Designing a minibinder against a Sphingobacterium HicA toxin

This site posed a mixed chemical problem: a beta strand of small and hydrophobic residues, with backbone groups available for hydrogen bonding, bordered by charges of both signs. A binder had to cover the greasy part while accommodating the polar rim. The target was a HicA family toxin of a type II toxin-antitoxin system from Sphingobacterium. All structures and binding effects here were computed, and none should be taken as an experimental finding.

Target sequence: MISFTQYNLDKIESLFNDLGYKVRYEKGNFKTGACVIQNSKVIVVNRFSNLEIKILSLIQLLKDFDLEKGQLDEKQHIFFKSLIKITV

Starting 89-residue minibinder: NEEKLNKKLKEILFEHIRKINPKMSKEEAEKLADGFTPINAKNDEKSDEVLARMLIVALREILGDEKFDEEKIRKKLLEAIKKVRKELQ

Backbone model:
Amino acid sequence: MISFTQYNLDKIESLFNDLGYKVRYEKGNFKTGACVIQNSKVIVVNRFSNLEIKILSLIQLLKDFDLEKGQLDEKQHIFFKSLIKITV
Amino acid sequence: NEEKLNKKLKEILFEHIRKINPKMSKEEAEKLADGFTPINAKNDEKSDEVLARMLIVALREILGDEKFDEEKIRKKLLEAIKKVRKELQ
Repeated sequence: MISFTQYNLDKIESLFNDLGYKVRYEKGNFKTGACVIQNSKVIVVNRFSNLEIKILSLIQLLKDFDLEKGQLDEKQHIFFKSLIKITV
Repeated sequence: NEEKLNKKLKEILFEHIRKINPKMSKEEAEKLADGFTPINAKNDEKSDEVLARMLIVALREILGDEKFDEEKIRKKLLEAIKKVRKELQ
């Protein structure tokens, strides 16, 4: 189980960036969601959520993604697998 | 059902692009609105708030330097989304 730290949030954000997503922290009362805007993939995160909620919501979003071979290097793939096991 | 919601969201975005920047051609506004697609949009009212925020982010990206009152527009977008959901169900 990863700890709910800023370090791990940064690693998760980096993983999304490497997958082509821009992570945006927006004000409001909403749950994390994703969309495409003008061929850009964007994730919208509630900036007022605590660190645990931010991390768990991003992990849940990752579980919805069907990643193909070659999208992640070996180290990233290991990290991805460790993340999705946490929310089982 | 999800495709019907996505189509309506693009129509809402189109209307607001034209409202905020009426100098943009109809064809350009339609193309830009067509480029918006939510991922895994749920058919419940709890997701309406994130859809409204996504549309604000889209407007910000599309309109660039054109200024608009984001909170006023967000409230209008949220109401439009709720109306669309009632019409679909």

In the starting model, binder Gly35, Thr37 and Ile39 made backbone hydrogen bonds to target Gln38, Val36 and Ala34, respectively. The binder's third helix lay alongside, reaching from target Phe30 to Arg24. Each candidate was built on the best design so far and compared with it, and substitutions always refer to the binder.

Predicted binding after V57Y was far weaker. Val57, in the third helix, had rested against target Glu26 and Ile37, and with tyrosine the complex could not be modelled reliably. The ring was probably too large for that space, so valine stayed.

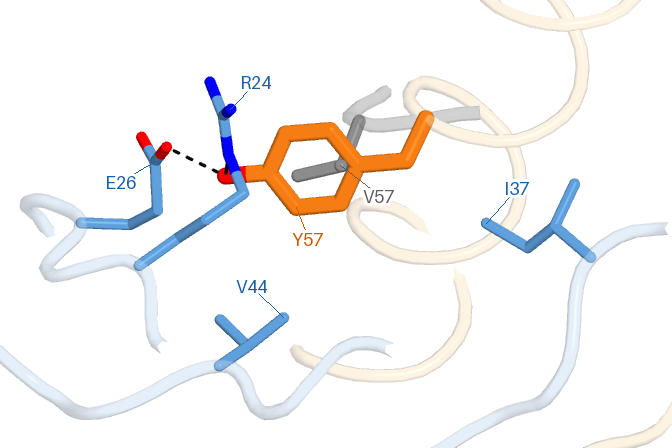
V57Y near target Arg24, Glu26, Ile37 and Val44, with the old side chain in gray, the new one in orange and target residues in blue. Throughout, dashed lines are the polar contacts of just the one model drawn; a bond that most other predictions lack is treated as absent in the text.

With L32K+F36I+E49A, modelled binding was much worse than that of the starting design. Binder Leu32 had hydrogen-bonded to the backbone of target Gln38, Phe36 had leaned on target Cys35, and Glu49 had met target Asn29 and Phe30. No dependable arrangement emerged for the candidate, and the loss could not be assigned to one substitution.

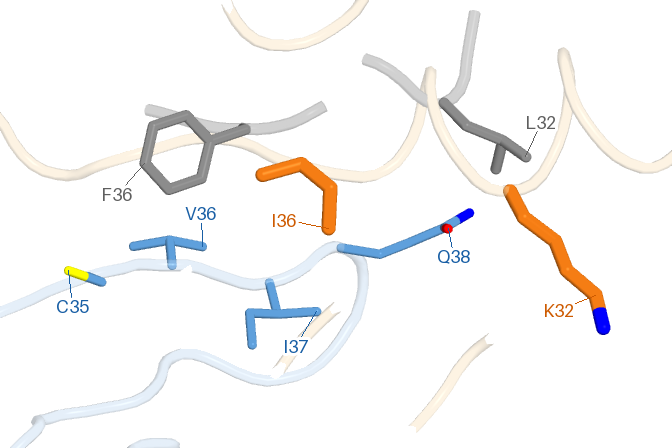
F36I and L32K beside target Cys35, Val36, Ile37 and Gln38.

The A41R candidate was predicted to bind more strongly. Ala41, in the loop after the binder's strand, had made no lasting contact. Arginine reached a target helix, lying against Leu61 and Asp64 and forming a salt bridge with the latter. That gain apparently outweighed the nearby positive charge of target Lys31 and a lost contact between binder Glu49 and target Phe30. This became the best design so far.

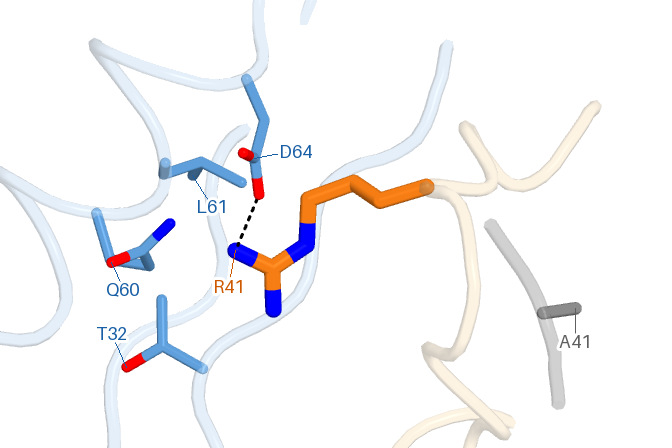
A41R with target Thr32, Gln60, Leu61 and Asp64, the old binder laid onto the new pose.

The result for P38V+D44K+I62M was much poorer computed binding, with no trustworthy placement of the binder. Binder Asp44 had formed a salt bridge with target Lys31, while Pro38 had only grazed target Ala34 and Cys35, and Ile62 target Gln38. The charge reversal was one possible cause, but it was not tested alone.

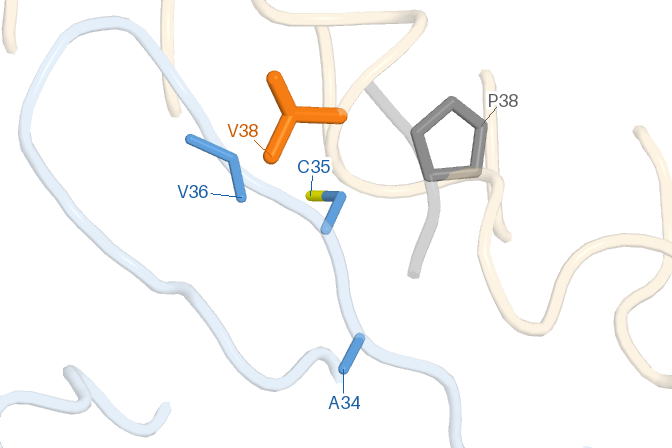
P38V near target Ala34, Cys35 and Val36, the variant laid onto the earlier design's pose.

For T37Y+P38I+I39Y, predicted affinity fell sharply. Yet both tyrosines kept the backbone hydrogen bonds, Tyr39 still covered target Ala34 through Val36, and position 38 remained marginal. Binder Arg41 lost target Leu61, while Met54 gained target Val44 and Ile62 gained target Gln38. These shifts did not explain so large a drop.

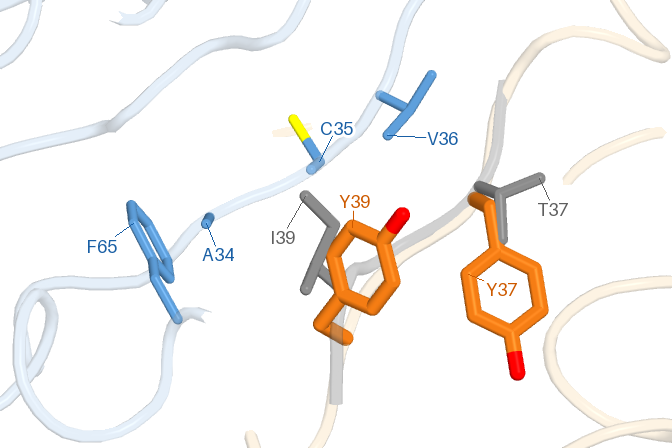
I39Y and T37Y with target Ala34, Cys35, Val36 and Phe65.

Modelled binding after M24I was essentially the same. Neither side chain at this binder loop position made steady contact with the target, and methionine was retained.

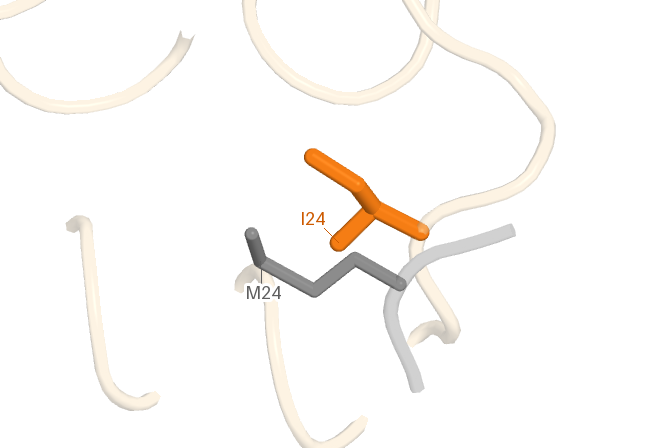
M24I, with no target residue close enough to be drawn.

With G35V+M54N+V57Y, predicted binding was far worse than that of the best design so far, and the binder's position became uncertain. Gly35 had bonded to the backbone of target Gln38, Met54 had covered target Gly33 through Cys35, and Val57 had met target Glu26 and Ile37. V57Y had already been damaging alone and might have sufficed here, so little could be said of the other two.

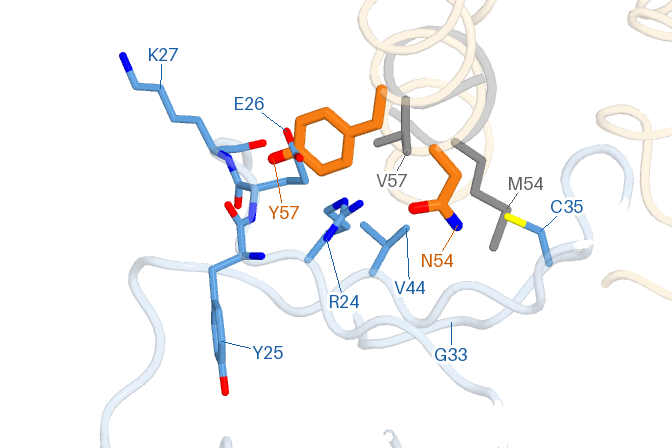
M54N and V57Y near target Arg24, Glu26, Gly33, Cys35 and Val44, the variant laid onto the earlier design's pose.

The P38V candidate was expected to bind about as strongly. Like proline, valine only brushed target Ala34 and Cys35, although binder Arg41 picked up target Phe65. Proline stayed, but the result suggested that the earlier loss with P38V+D44K+I62M had involved the other substitutions or their combination.

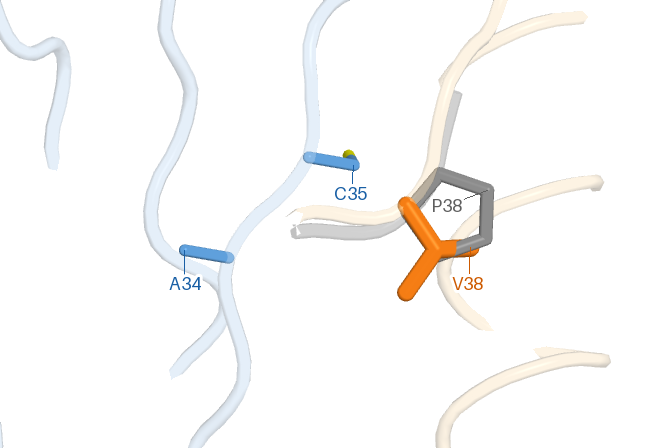
P38V beside target Ala34 and Cys35.

N43G left computed binding largely unaffected. This binder loop position had no persistent target contact as either asparagine or glycine, and the substitution was not kept.

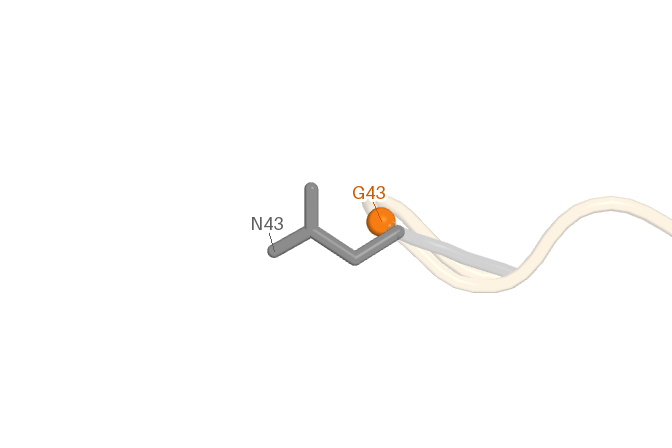
N43G, with no target residue within drawing range.

For P38E+S47L+R53Q, predicted affinity dropped steeply, and no reliable complex was obtained. Binder Arg53 had lain against target Glu26 and Phe30 and hydrogen-bonded to the backbone of target Lys27. Pro38 had been marginal, and Ser47 had just skimmed target Phe30. Which substitution mattered was unresolved.

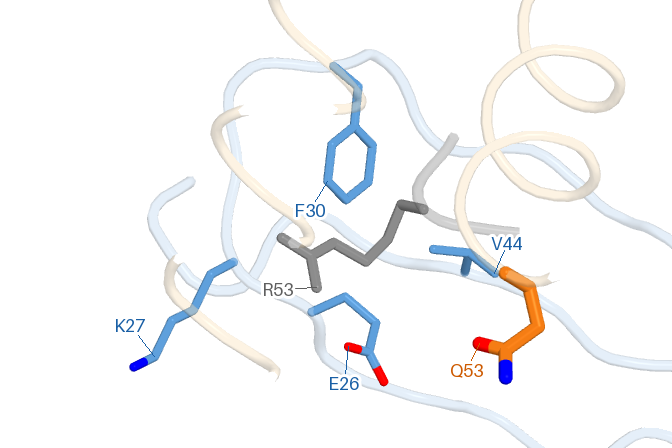
R53Q near target Glu26, Lys27, Phe30 and Val44, the variant laid onto the earlier design's pose.

Predicted binding after R60K was weaker. Lysine preserved arginine's salt bridge to target Glu26, but sat close to the like charge of target Arg24, which binder Val57 now also touched. Repulsion may have been the cost, and arginine stayed.

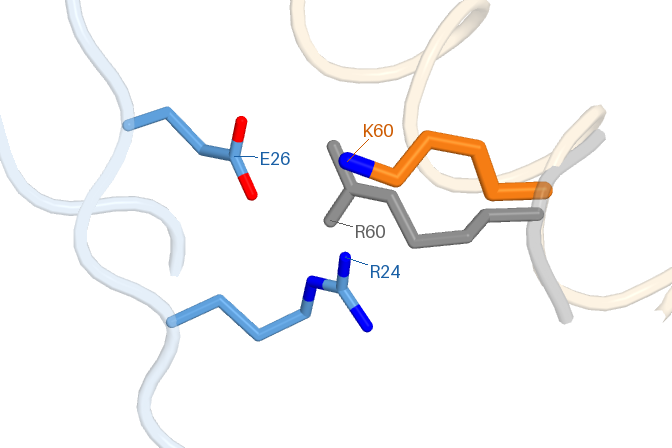
R60K with target Arg24 and Glu26.

With M54Q, modelled binding was on par with that of the best design so far. Glutamine gave up methionine's packing against target Gly33 and Ala34, kept Cys35, and hydrogen-bonded to the Ala34 backbone. Binder Val50 also gained target Lys31, and Ile62 target Gln38. The gains seemed to offset the lost packing, and methionine remained.

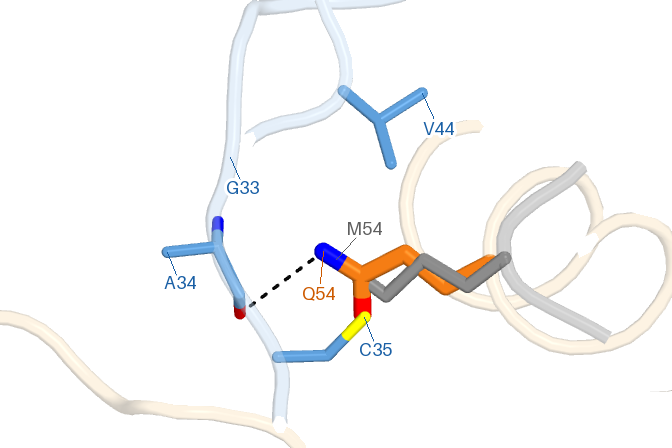
M54Q with target Gly33, Ala34, Cys35 and Val44.

The L32P+I39Q+I62V candidate was predicted to bind far less strongly and could not be placed with confidence. Binder Leu32 had rested on target Gln38, which Ile62 scarcely reached, and Ile39 had both bonded to and covered the target strand. Proline could have disrupted the binder's second helix, or glutamine the hydrophobic packing, but neither was isolated.

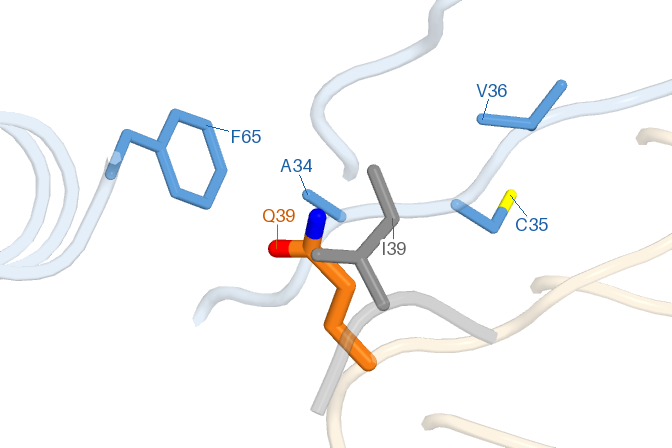
I39Q with target Ala34, Cys35, Val36 and Phe65.

The result for E61I was poorer computed binding. Isoleucine kept the contact with target Ile37 but lost glutamate's salt bridge to target Arg24, and binder Arg60 now lay near that positive charge. New contacts from binder Val57 to target Arg24 and from Ile62 to target Gln38 apparently did not compensate.

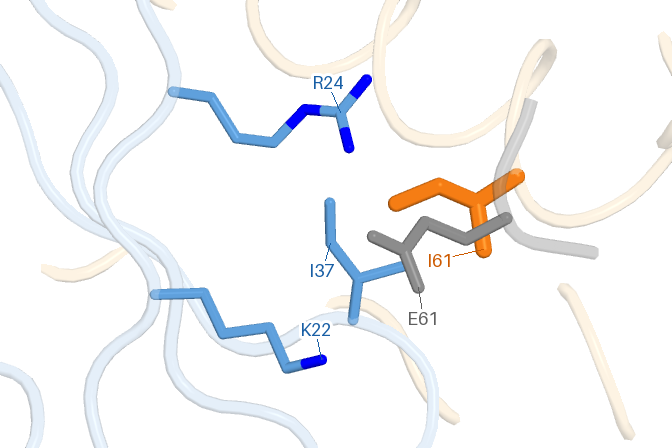
E61I with target Lys22, Arg24 and Ile37.

For V50L, predicted affinity rose. Valine, in the third helix, had touched only target Phe30, whereas leucine also reached Gly33. Glycine leaves room above the strand, and the longer side chain probably filled it. The substitution joined A41R in the best design so far.

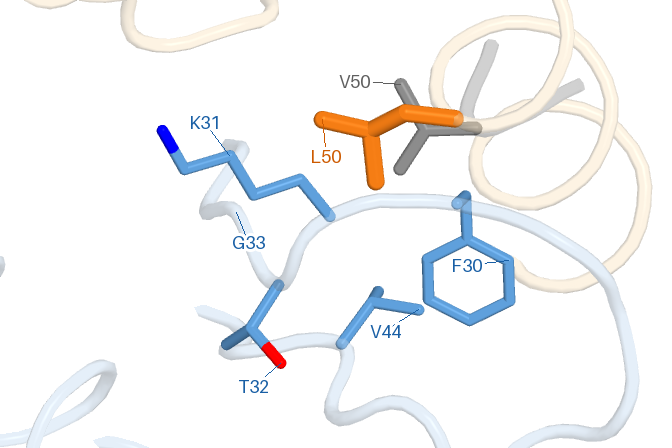
V50L with target Phe30, Lys31, Thr32, Gly33 and Val44.

Modelled binding after R60K, now on the Leu50 background, was about the same. The salt bridge to target Glu26 persisted, and binder Leu32 regained its hydrogen bond to the backbone of target Gln38. This time lysine did not crowd target Arg24, consistent with repulsion having caused the earlier penalty. Arginine was again retained.

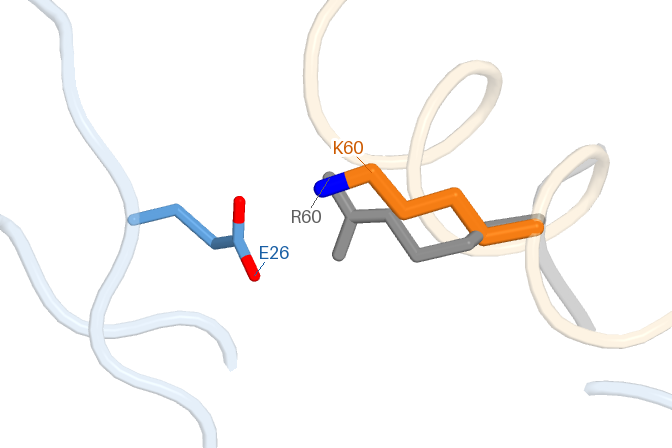
R60K beside target Glu26.

With N40P+D44K+R53Q, predicted binding was better than that of the best design so far. Gln53 exchanged arginine's bond to the target Lys27 backbone for a hydrogen bond to target Glu26, while still lying against Glu26 and Phe30. Pro40 lightly touched target Phe65, where asparagine had made no steady contact. Asp44 had by now only grazed target Lys31, and Lys44 instead brushed target Gln60 and Asp64. Binder Leu32 recovered its bond to target Gln38, while Arg41 lost its packing against target Asp64 but kept the salt bridge. All three substitutions were carried forward, with no way to divide the credit. D44K and R53Q had each appeared in a much weaker candidate, so their effects evidently depended on context or had been masked.

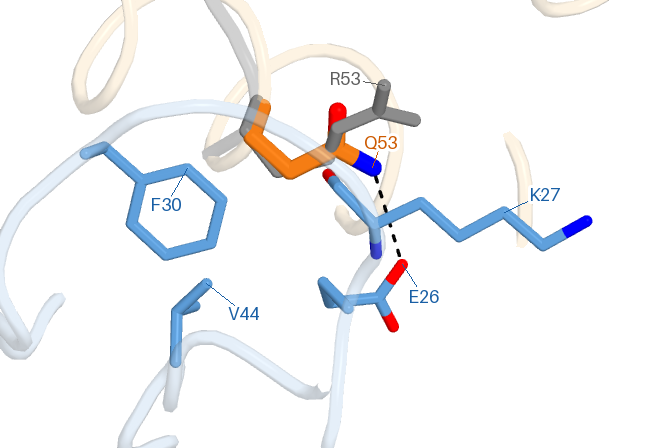
R53Q with target Glu26, Lys27, Phe30 and Val44.

The E61M candidate was expected to bind less strongly. Like isoleucine, methionine kept target Ile37 but forfeited the salt bridge to target Arg24, again leaving binder Arg60 near that charge. Binder Leu32 lost its bond to target Gln38, although Phe36 gained target Ile37 and Ile62 target Gln38. Both replacements thus pointed to the value of glutamate's charge.

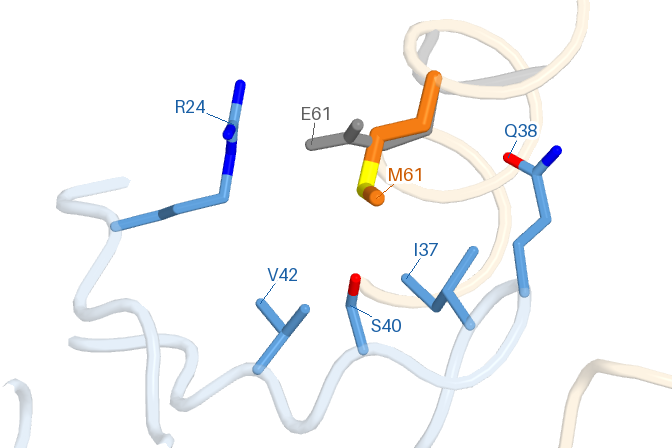
E61M with target Arg24, Ile37, Gln38, Ser40 and Val42.

The best design overall carried N40P+A41R+D44K+V50L+R53Q. It was predicted to bind far better than the starting design, with a confidently modelled interface.

Final sequence: NEEKLNKKLKEILFEHIRKINPKMSKEEAEKLADGFTPIPRKNKEKSDELLAQMLIVALREILGDEKFDEEKIRKKLLEAIKKVRKELQ

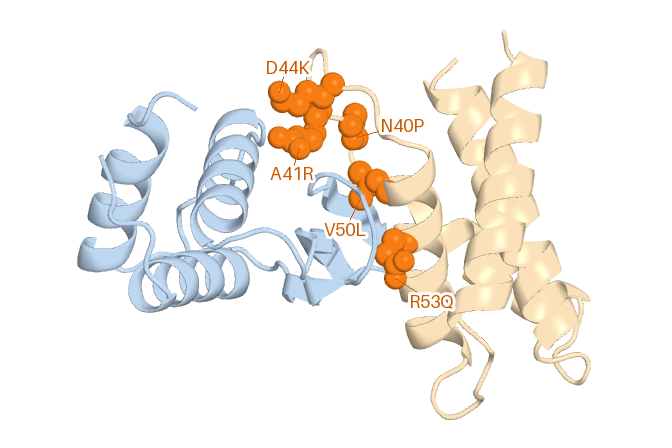
The whole final complex, with the target in pale blue, the binder in pale orange and side chains that differ from the start as orange spheres.

The predictions favored a binder that paired with the target strand through the backbone at positions 35, 37 and 39, and covered it with Phe36, Ile39, Met54 and the compact Val57 and Ala58. Leucine suited position 50, against target Phe30, Gly33 and Val44, and glutamine was tolerated at 54. At the rim, they favored binder Arg41 against target Asp64, Glu61 against target Arg24, and a positive residue at 60, most dependably arginine, against target Glu26, which Gln53 also engaged. They argued against tyrosine at 57, hydrophobic replacements for Glu61, positive charge crowding target Arg24, and rebuilding the binder's strand with several bulky residues at once.